Engineer: The target is a bacterial heme NO-binding domain-containing protein, and the site spans helices and neighbouring loop residues. The binder is a nanobody.

Target sequence: MKGVIFVEFMELVESRMGLDMLDRIIGEADLPNDGAYTSVGTYDHAELVRMVTALSNATGVSTPQLILMFGEHLFTRFSVGYPALFVEAHNTFEFLERIDGVIHVEVRKLYPDAELPSLSCTRPAPGELELLYRSPRGFADLAEGLINGCIRHFGEAITVVRTNLEKEGNMHRARFQLAHANP

Starting nanobody: QVQLQESGGGLVQAGGSLRLSCTTSGFTSSRRGLSWFRQAPGEEREFVGAINARNGKTYYADSVKGRFTISRDNAKNTFYLQMNSLKTEDTAVYYCAARSRGFYGADAPDRYDYWGQGTQVTVSS

In silico complex, binder last:
């Protein structure tokens, strides 16, 4: 997992909950680097899970909910930090369909060793989009948060239904069904 | 009022050494950290290294690791960058930078609240 994800999480915790909370979760997570992540570095995703777990213990908010909220925040950060990736898409469905073929290609130019989930899209009907999430890492909550952030970014009334699918070997899978609320 | 002032820059031949100083005043965020950055003409600022003031741990860019060392003298309110085995590609204006926030993303210039004016280092072949 690229260090930019860790840095954004820690900045969010500091900005929303203060430095004392951040210092607490670093200590409880028992991180090998004491939280000294760099944006360009690569780190074990389990270290993020340990920080989220520590935050869950401190706040009483579930880890799935914290990861979902973090994904929503991350989308906003990406839209500000990488505006060129958003120019070609005019709505949520167009943006989501560009993720594997365009967005992930550009991310790998910046971070050549990035491990990115597969997001294949189909259109079952007008006003509907289906995404199949596949990853060796079980971060479907983060993907859901990013999708929710995307919907908010384009200001559309879209419902999201997530179905967790049976693993294929070590590959975690989830289906996201998106539909316009008022066709 | 926080102020940072670099000194110790100059001209040096490749393979030589220099020691830069960053003198701090009005600065109590030594508990957070200080970083060194550099900027060559026409390029963006590049991270050189950082010291976490809370625990004294140092971190370096791969391009300088093993050649550069950051140290601190609390009695003099001064941080040092010892640069050894200098190369022509180390030629740049060197800046020290400080922040009052938590020590993460040390390589990101936009996370620093206070900057010195810079000192020129020129490495000749």
């Amino acid at each position: 997992m690229k260090g930019v994800i860790f840095v954004e999480f820690m900045e969010l915790v500091e900005s929303r909950m203060g430095l004392d909370m951040l210092d607490r979760i670093i200590g409880e997570a028992d991180l090998p680097n004491d939280g000294a992540y760099t944006s360009v570095g690569t780190y074990d995703h389990a270290e993020l899970v340990r920080m989220v777990t520590a935050l869950s213990n401190a706040t009483g908010v579930s880890t799935p909910q914290l990861i979902l909220m973090f994904g929503e925040h991350l989308f906003t950060r990406f839209s500000v930090g990488y505006p060129a990736l958003f120019v070609e898409a005019h709505n949520t469905f167009e943006f989501l369909e560009r993720i594997d073929g365009v967005i992930h290609v550009e991310v790998r130019k910046l971070y050549p060793d990035a491990e990115l989930p597969s997001l294949s899209c189909t259109r079952p009907a007008p006003g509907e989009l289906e995404l199949l999430y596949r990853s060796p890492r079980g971060f479907a909550d983060l993907a859901e948060g990013l999708i929710n952030g995307c919907i908010r970014h384009f200001g559309e009334a879209i419902t999201v239904v997530r179905t967790n699918l049976e693993k294929e070997g070590n590959m975690h899978r989830a289906r996201f069904q998106l539909a316009h609320a008022n066709p | 009022q926080v102020q940072l002032q670099e000194s110790g820059g100059g001209l040096v031949q490749a393979g030589g050494s220099l020691r830069l100083s960053c003198t701090t005043s009005g600065f109590t965020s030594s508990r957070r950290g200080l970083s060194w950055f550099r900027q060559a003409p026409g390029e963006e600022r590049e991270f050189v290294g950082a010291i976490n003031a809370r625990n004294g741990k140092t971190y370096y860019a791969d391009s300088v690791k093993g050649r550069f060392t950051i140290s601190r003298d609390n009695a003099k309110n001064t941080f040092y960058l010892q640069m050894n085995s200098l190369k022509t590609e180390d030629t740049a204006v060197y800046y020290c930078a400080a922040r009052s926030r938590g020590f993460y993303g040390a390589d990101a210039p936009d996370r620093y609240d206070y900057w010195g004016q810079g000192t020129q280092v020129t490495v000749s072949s």

Analyst: The site includes helical residues such as E11, E14, L22 and D23, and a loop from N33 to V40. Numbering is sequential along each chain and follows no antibody scheme. All structures and binding effects here are computed predictions, not measurements.

Engineer: Each mutation is compared with the reference, the best design so far. What does G105→W in CDR3 do?

Analyst: It is predicted to be damaging. Glycine makes a backbone-to-backbone hydrogen bond with target Y37, whereas the tryptophan variant has no reliable pose.

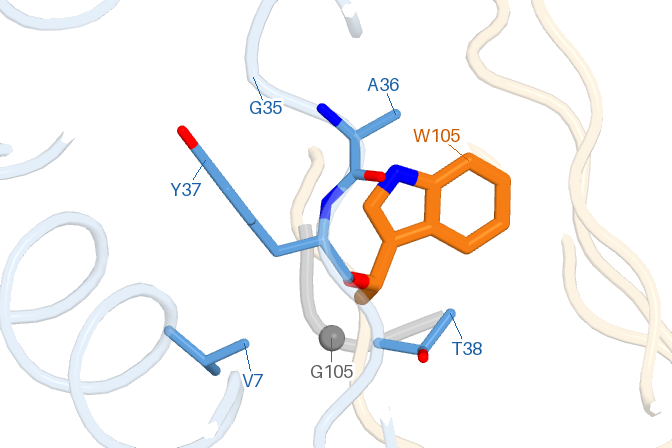
G105→W near target V7 and Y37, with old side chains gray, new ones orange and target residues blue. Only one of the repeated predictions is pictured each time, with dashes for its possible hydrogen bonds; the text counts only contacts that most of the models share.

Engineer: And G105→Y?

Analyst: It ranks far lower, also with an uncertain pose. A ring may leave the backbone too little room to approach target Y37.

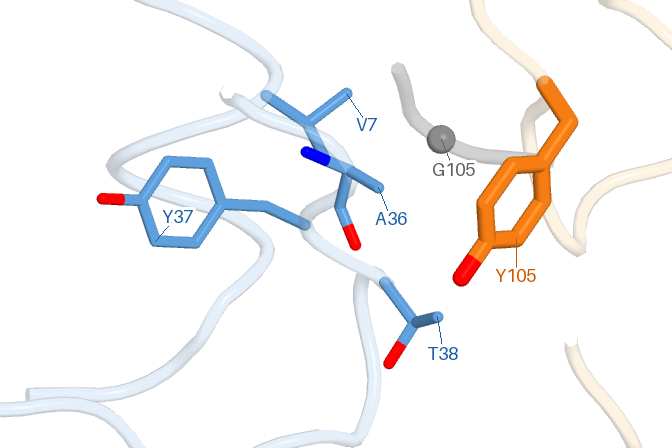
G105→Y laid onto the reference pose, near target V7 and Y37.

Engineer: What about Y104→W, next door?

Analyst: That is expected to hurt badly. Tyrosine rests against target M10, E11, E14 and L22 and hydrogen-bonds to E14. The variant cannot be placed with confidence, perhaps because tryptophan is larger and lacks the hydroxyl.

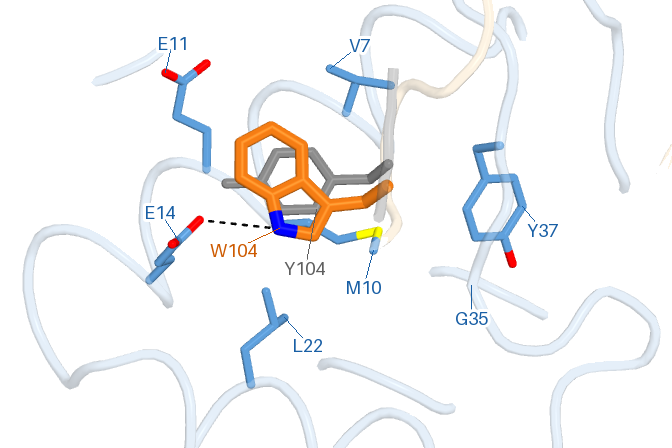
Y104→W among target M10, E11, E14 and L22.

Engineer: How does G102→Y fare, also in CDR3?

Analyst: It ranks lower. The glycine backbone hydrogen-bonds to target E14, and with tyrosine no dependable arrangement emerges.

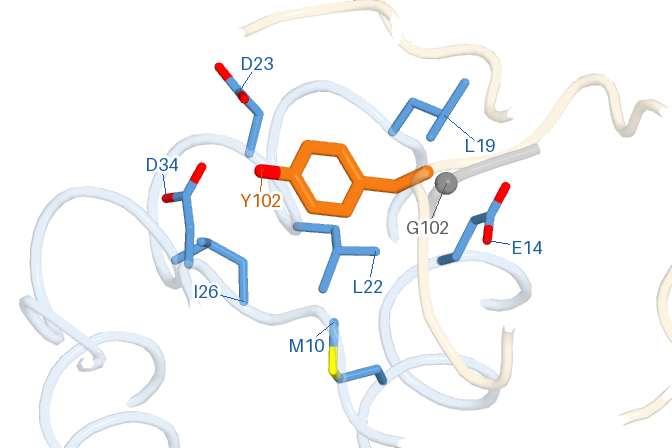
G102→Y near target E14, L19, L22 and D23.

Engineer: Further along the loop, D107→Y?

Analyst: It is predicted to be very damaging. Aspartate lies against target T38 and hydrogen-bonds to the S39 backbone, a job suited to a short acceptor. The tyrosine variant's contacts are uncertain.

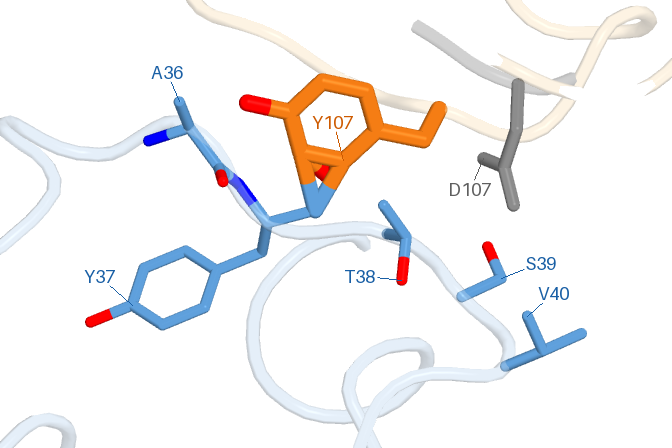
D107→Y beside target T38, S39 and V40.

Engineer: What happens with G102→R?

Analyst: The variant is predicted to bind more weakly. Glycine's backbone bond to target E14 gives way to an unresolved pose. Despite the acidic residues nearby, a positive charge apparently does not make up for the added bulk.

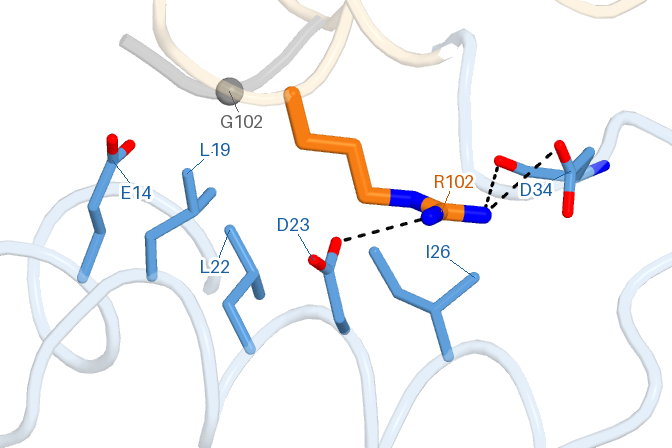
G102→R near target E14, D23 and D34.

Engineer: And A108→L in CDR3?

Analyst: It is predicted to be advantageous, and this variant becomes the reference. Alanine has no lasting contact, while the longer leucine reaches target S39. Binder D107 also gains a hydrogen bond to S39. These gains seem to outweigh a new closeness between two positive charges, binder R111 and target R77.

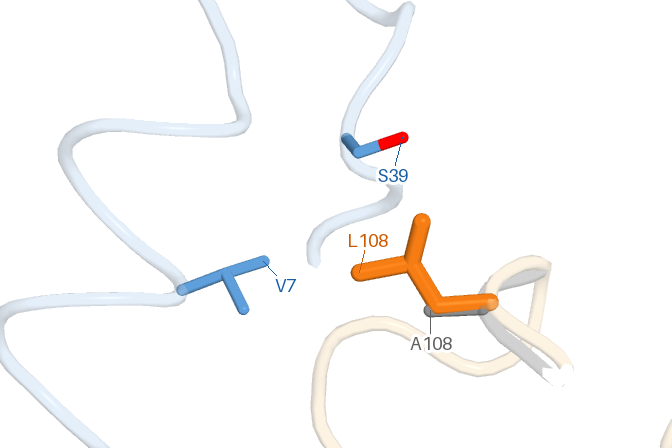
A108→L with target V7 and S39.

Engineer: On that background, what does D107→F do?

Analyst: It ranks far lower. Aspartate now touches target T38 and S39, hydrogen-bonding to both the backbone and side chain of S39. A phenyl ring can supply neither bond, and the variant has no trustworthy pose.

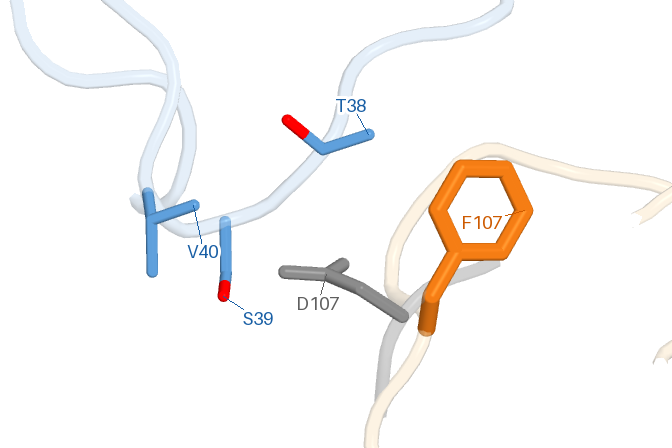
D107→F laid onto the reference pose, by target T38, S39 and V40.

Engineer: How about G105→L?

Analyst: It is expected to hurt greatly. As with both aromatics, an uncertain pose replaces the one with the backbone bond to target Y37. The problem is plausibly bulk in general, or a backbone shape that glycine adopts more easily.

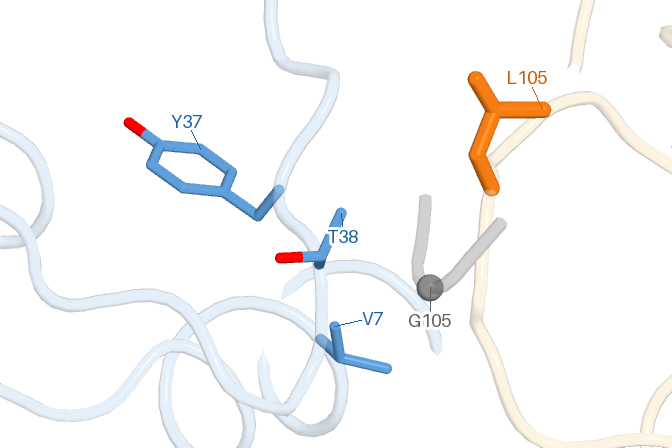
G105→L laid onto the reference pose, by target V7, Y37 and T38.

Engineer: What comes of the trial with R31→L, in CDR1?

Analyst: It ranks higher and is carried forward. In the reference, arginine forms a salt bridge with target D20, while leucine makes no consistent contact. The contacts do not explain the gain.

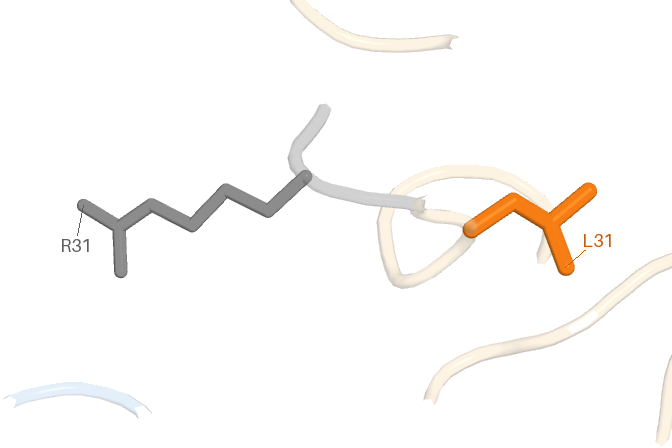
R31→L, with the old binder laid onto the new pose and no target residue close enough to draw.

Engineer: And A53→V in CDR2?

Analyst: It is predicted to be tolerated, ranking about the same, so the reference keeps alanine. Neither residue steadily touches the target, which may be why the extra size matters little.

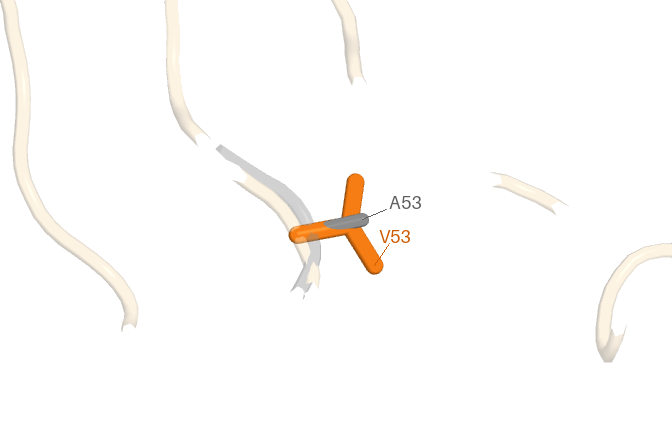
A53→V, with no target residue close enough to draw.

Engineer: Back in CDR3, G102→F?

Analyst: Binding is predicted to be much weaker. Phenylalanine leans on target D23, but the backbone bond to E14 is gone. Binder R32 also loses contact with target L19, although binder R101 gains a salt bridge to E14. All three large replacements rank lower, suggesting that the loop needs glycine's compactness or flexibility here.

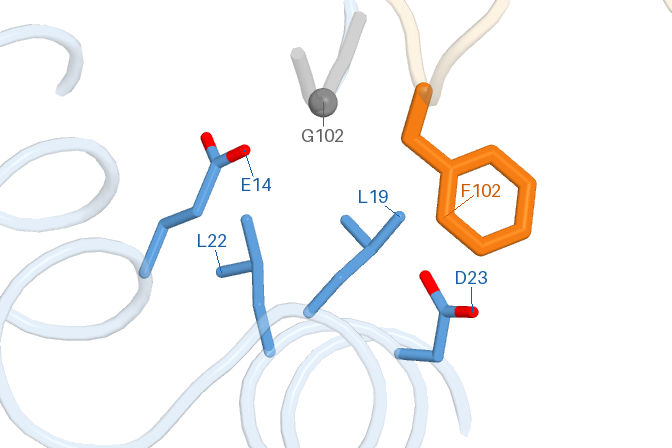
G102→F near target E14, L19, L22 and D23.

Engineer: What about A106→I, in the same loop?

Analyst: It is expected to help, and joins the reference. Alanine only grazes target Y37. Isoleucine sits against A36 and T38 and makes a backbone-to-backbone hydrogen bond with Y37, so its branched side chain may seat the two loops together. Binder Y59 also gains a hydrogen bond to the backbone of target N33.

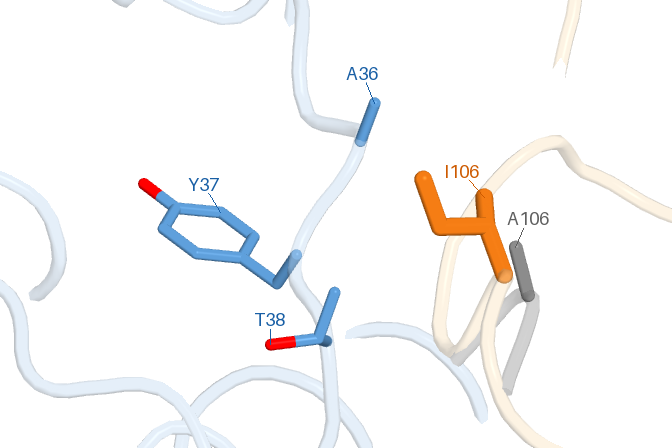
A106→I beside target A36, Y37 and T38.

Engineer: How does D107→S compare?

Analyst: It ranks lower. Serine keeps the contact with target T38 but loses the packing and both hydrogen bonds at S39. Being small and polar appears insufficient.

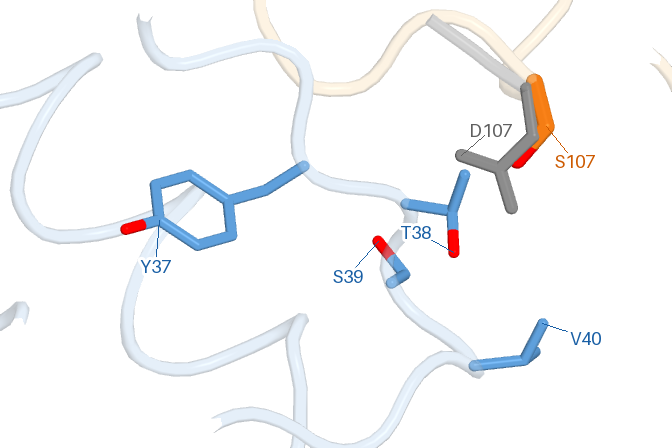
D107→S near target T38 and S39.

Engineer: And D107→H?

Analyst: This mutation is predicted to be damaging. Histidine touches target T38 and S39 but makes neither of aspartate's hydrogen bonds. Binder I106 also loses its bond to Y37, and binder L108 its contact with S39. Aspartate may therefore hold its neighbours in place.

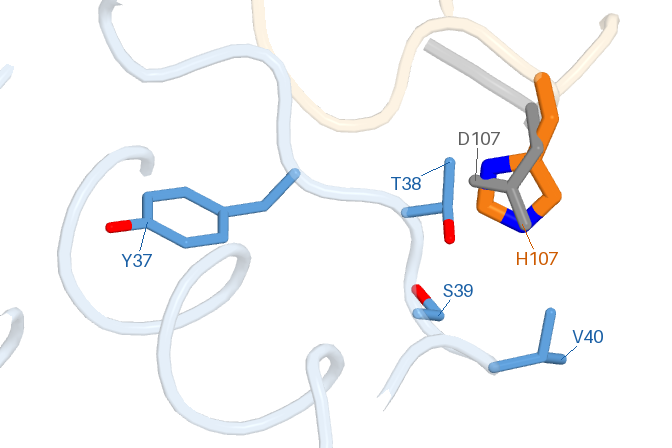
D107→H near target Y37, T38 and S39.

Engineer: What does F103→Q do, earlier in CDR3?

Analyst: It is expected to hurt. Phenylalanine's packing against target A36 is exchanged for a backbone-to-backbone hydrogen bond with that residue. Binder R101 gains a salt bridge to target E11, while binder R54 loses one to target D23. The lost nonpolar contact may matter, but these effects cannot be separated.

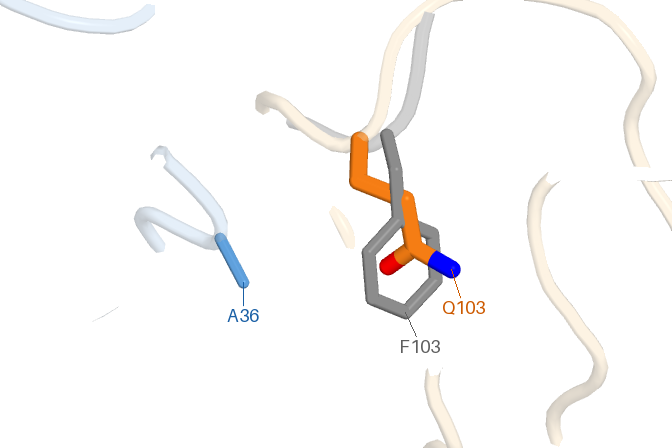
F103→Q beside target A36.

Engineer: What about L108→Q?

Analyst: It ranks about level, and leucine stays. Both side chains lie against target S39, which alanine does not steadily reach, so length may count for more than hydrophobicity.

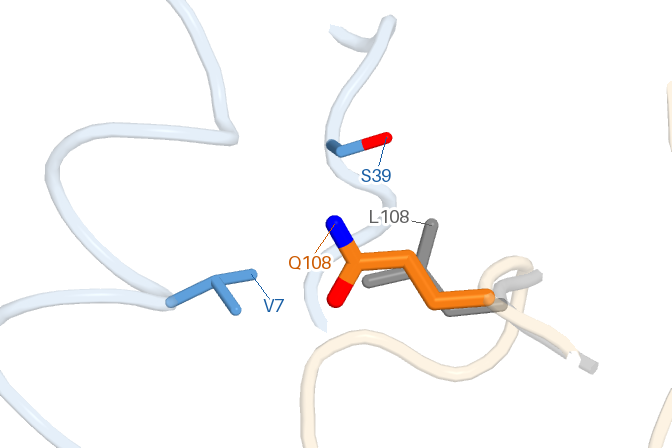
L108→Q with target V7 and S39.

Engineer: And N55→G in CDR2?

Analyst: It is predicted to be tolerated, leaving the reference unchanged. Asparagine hydrogen-bonds to target D34 and glycine has no stable contact, so that bond seems dispensable.

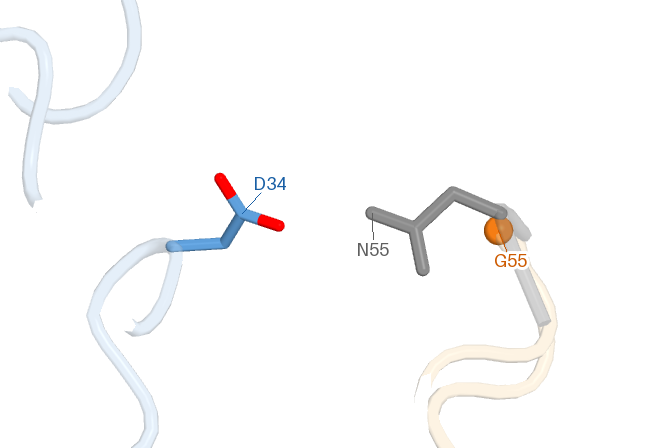
N55→G beside target D34.

Engineer: Which design ranks highest overall?

Analyst: The one carrying R31→L, A106→I and A108→L. It ranks far above the start, and its interface is predicted with confidence.

Its sequence is: QVQLQESGGGLVQAGGSLRLSCTTSGFTSSLRGLSWFRQAPGEEREFVGAINARNGKTYYADSVKGRFTISRDNAKNTFYLQMNSLKTEDTAVYYCAARSRGFYGIDLPDRYDYWGQGTQVTVSS

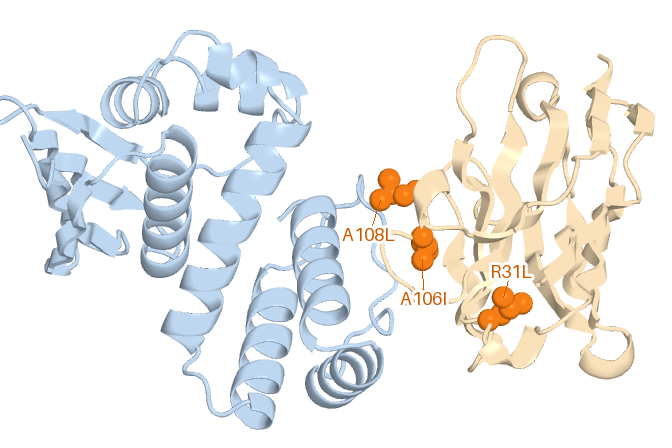
The final complex, with the target pale blue, the binder pale orange and side chains that differ from the start as orange spheres.

Engineer: What does this target want from a binder?

Analyst: The predictions favor a CDR3 that engages both helices and loop. On the helical side, binder G102 offers its backbone to target E14, while binder Y104 supplies a ring for packing and a hydrogen bond. Along the target's A36 to S39 stretch, they favor phenylalanine at binder position 103, glycine at 105, a branched nonpolar residue such as isoleucine at 106, hydrogen-bonding aspartate at 107, and the reach of leucine or glutamine at 108.

Around this core, binder R32 and R54 form salt bridges with target D23, binder K57 with D34, and binder R111 with E11, though no trial tests them directly. Leucine is preferred to arginine at 31 for unclear reasons, and 53 and 55 tolerate the changes tried. The predictions argue against bulky residues at 102 or 105, tryptophan at 104, and giving up the hydrogen bonds from D107 to target S39.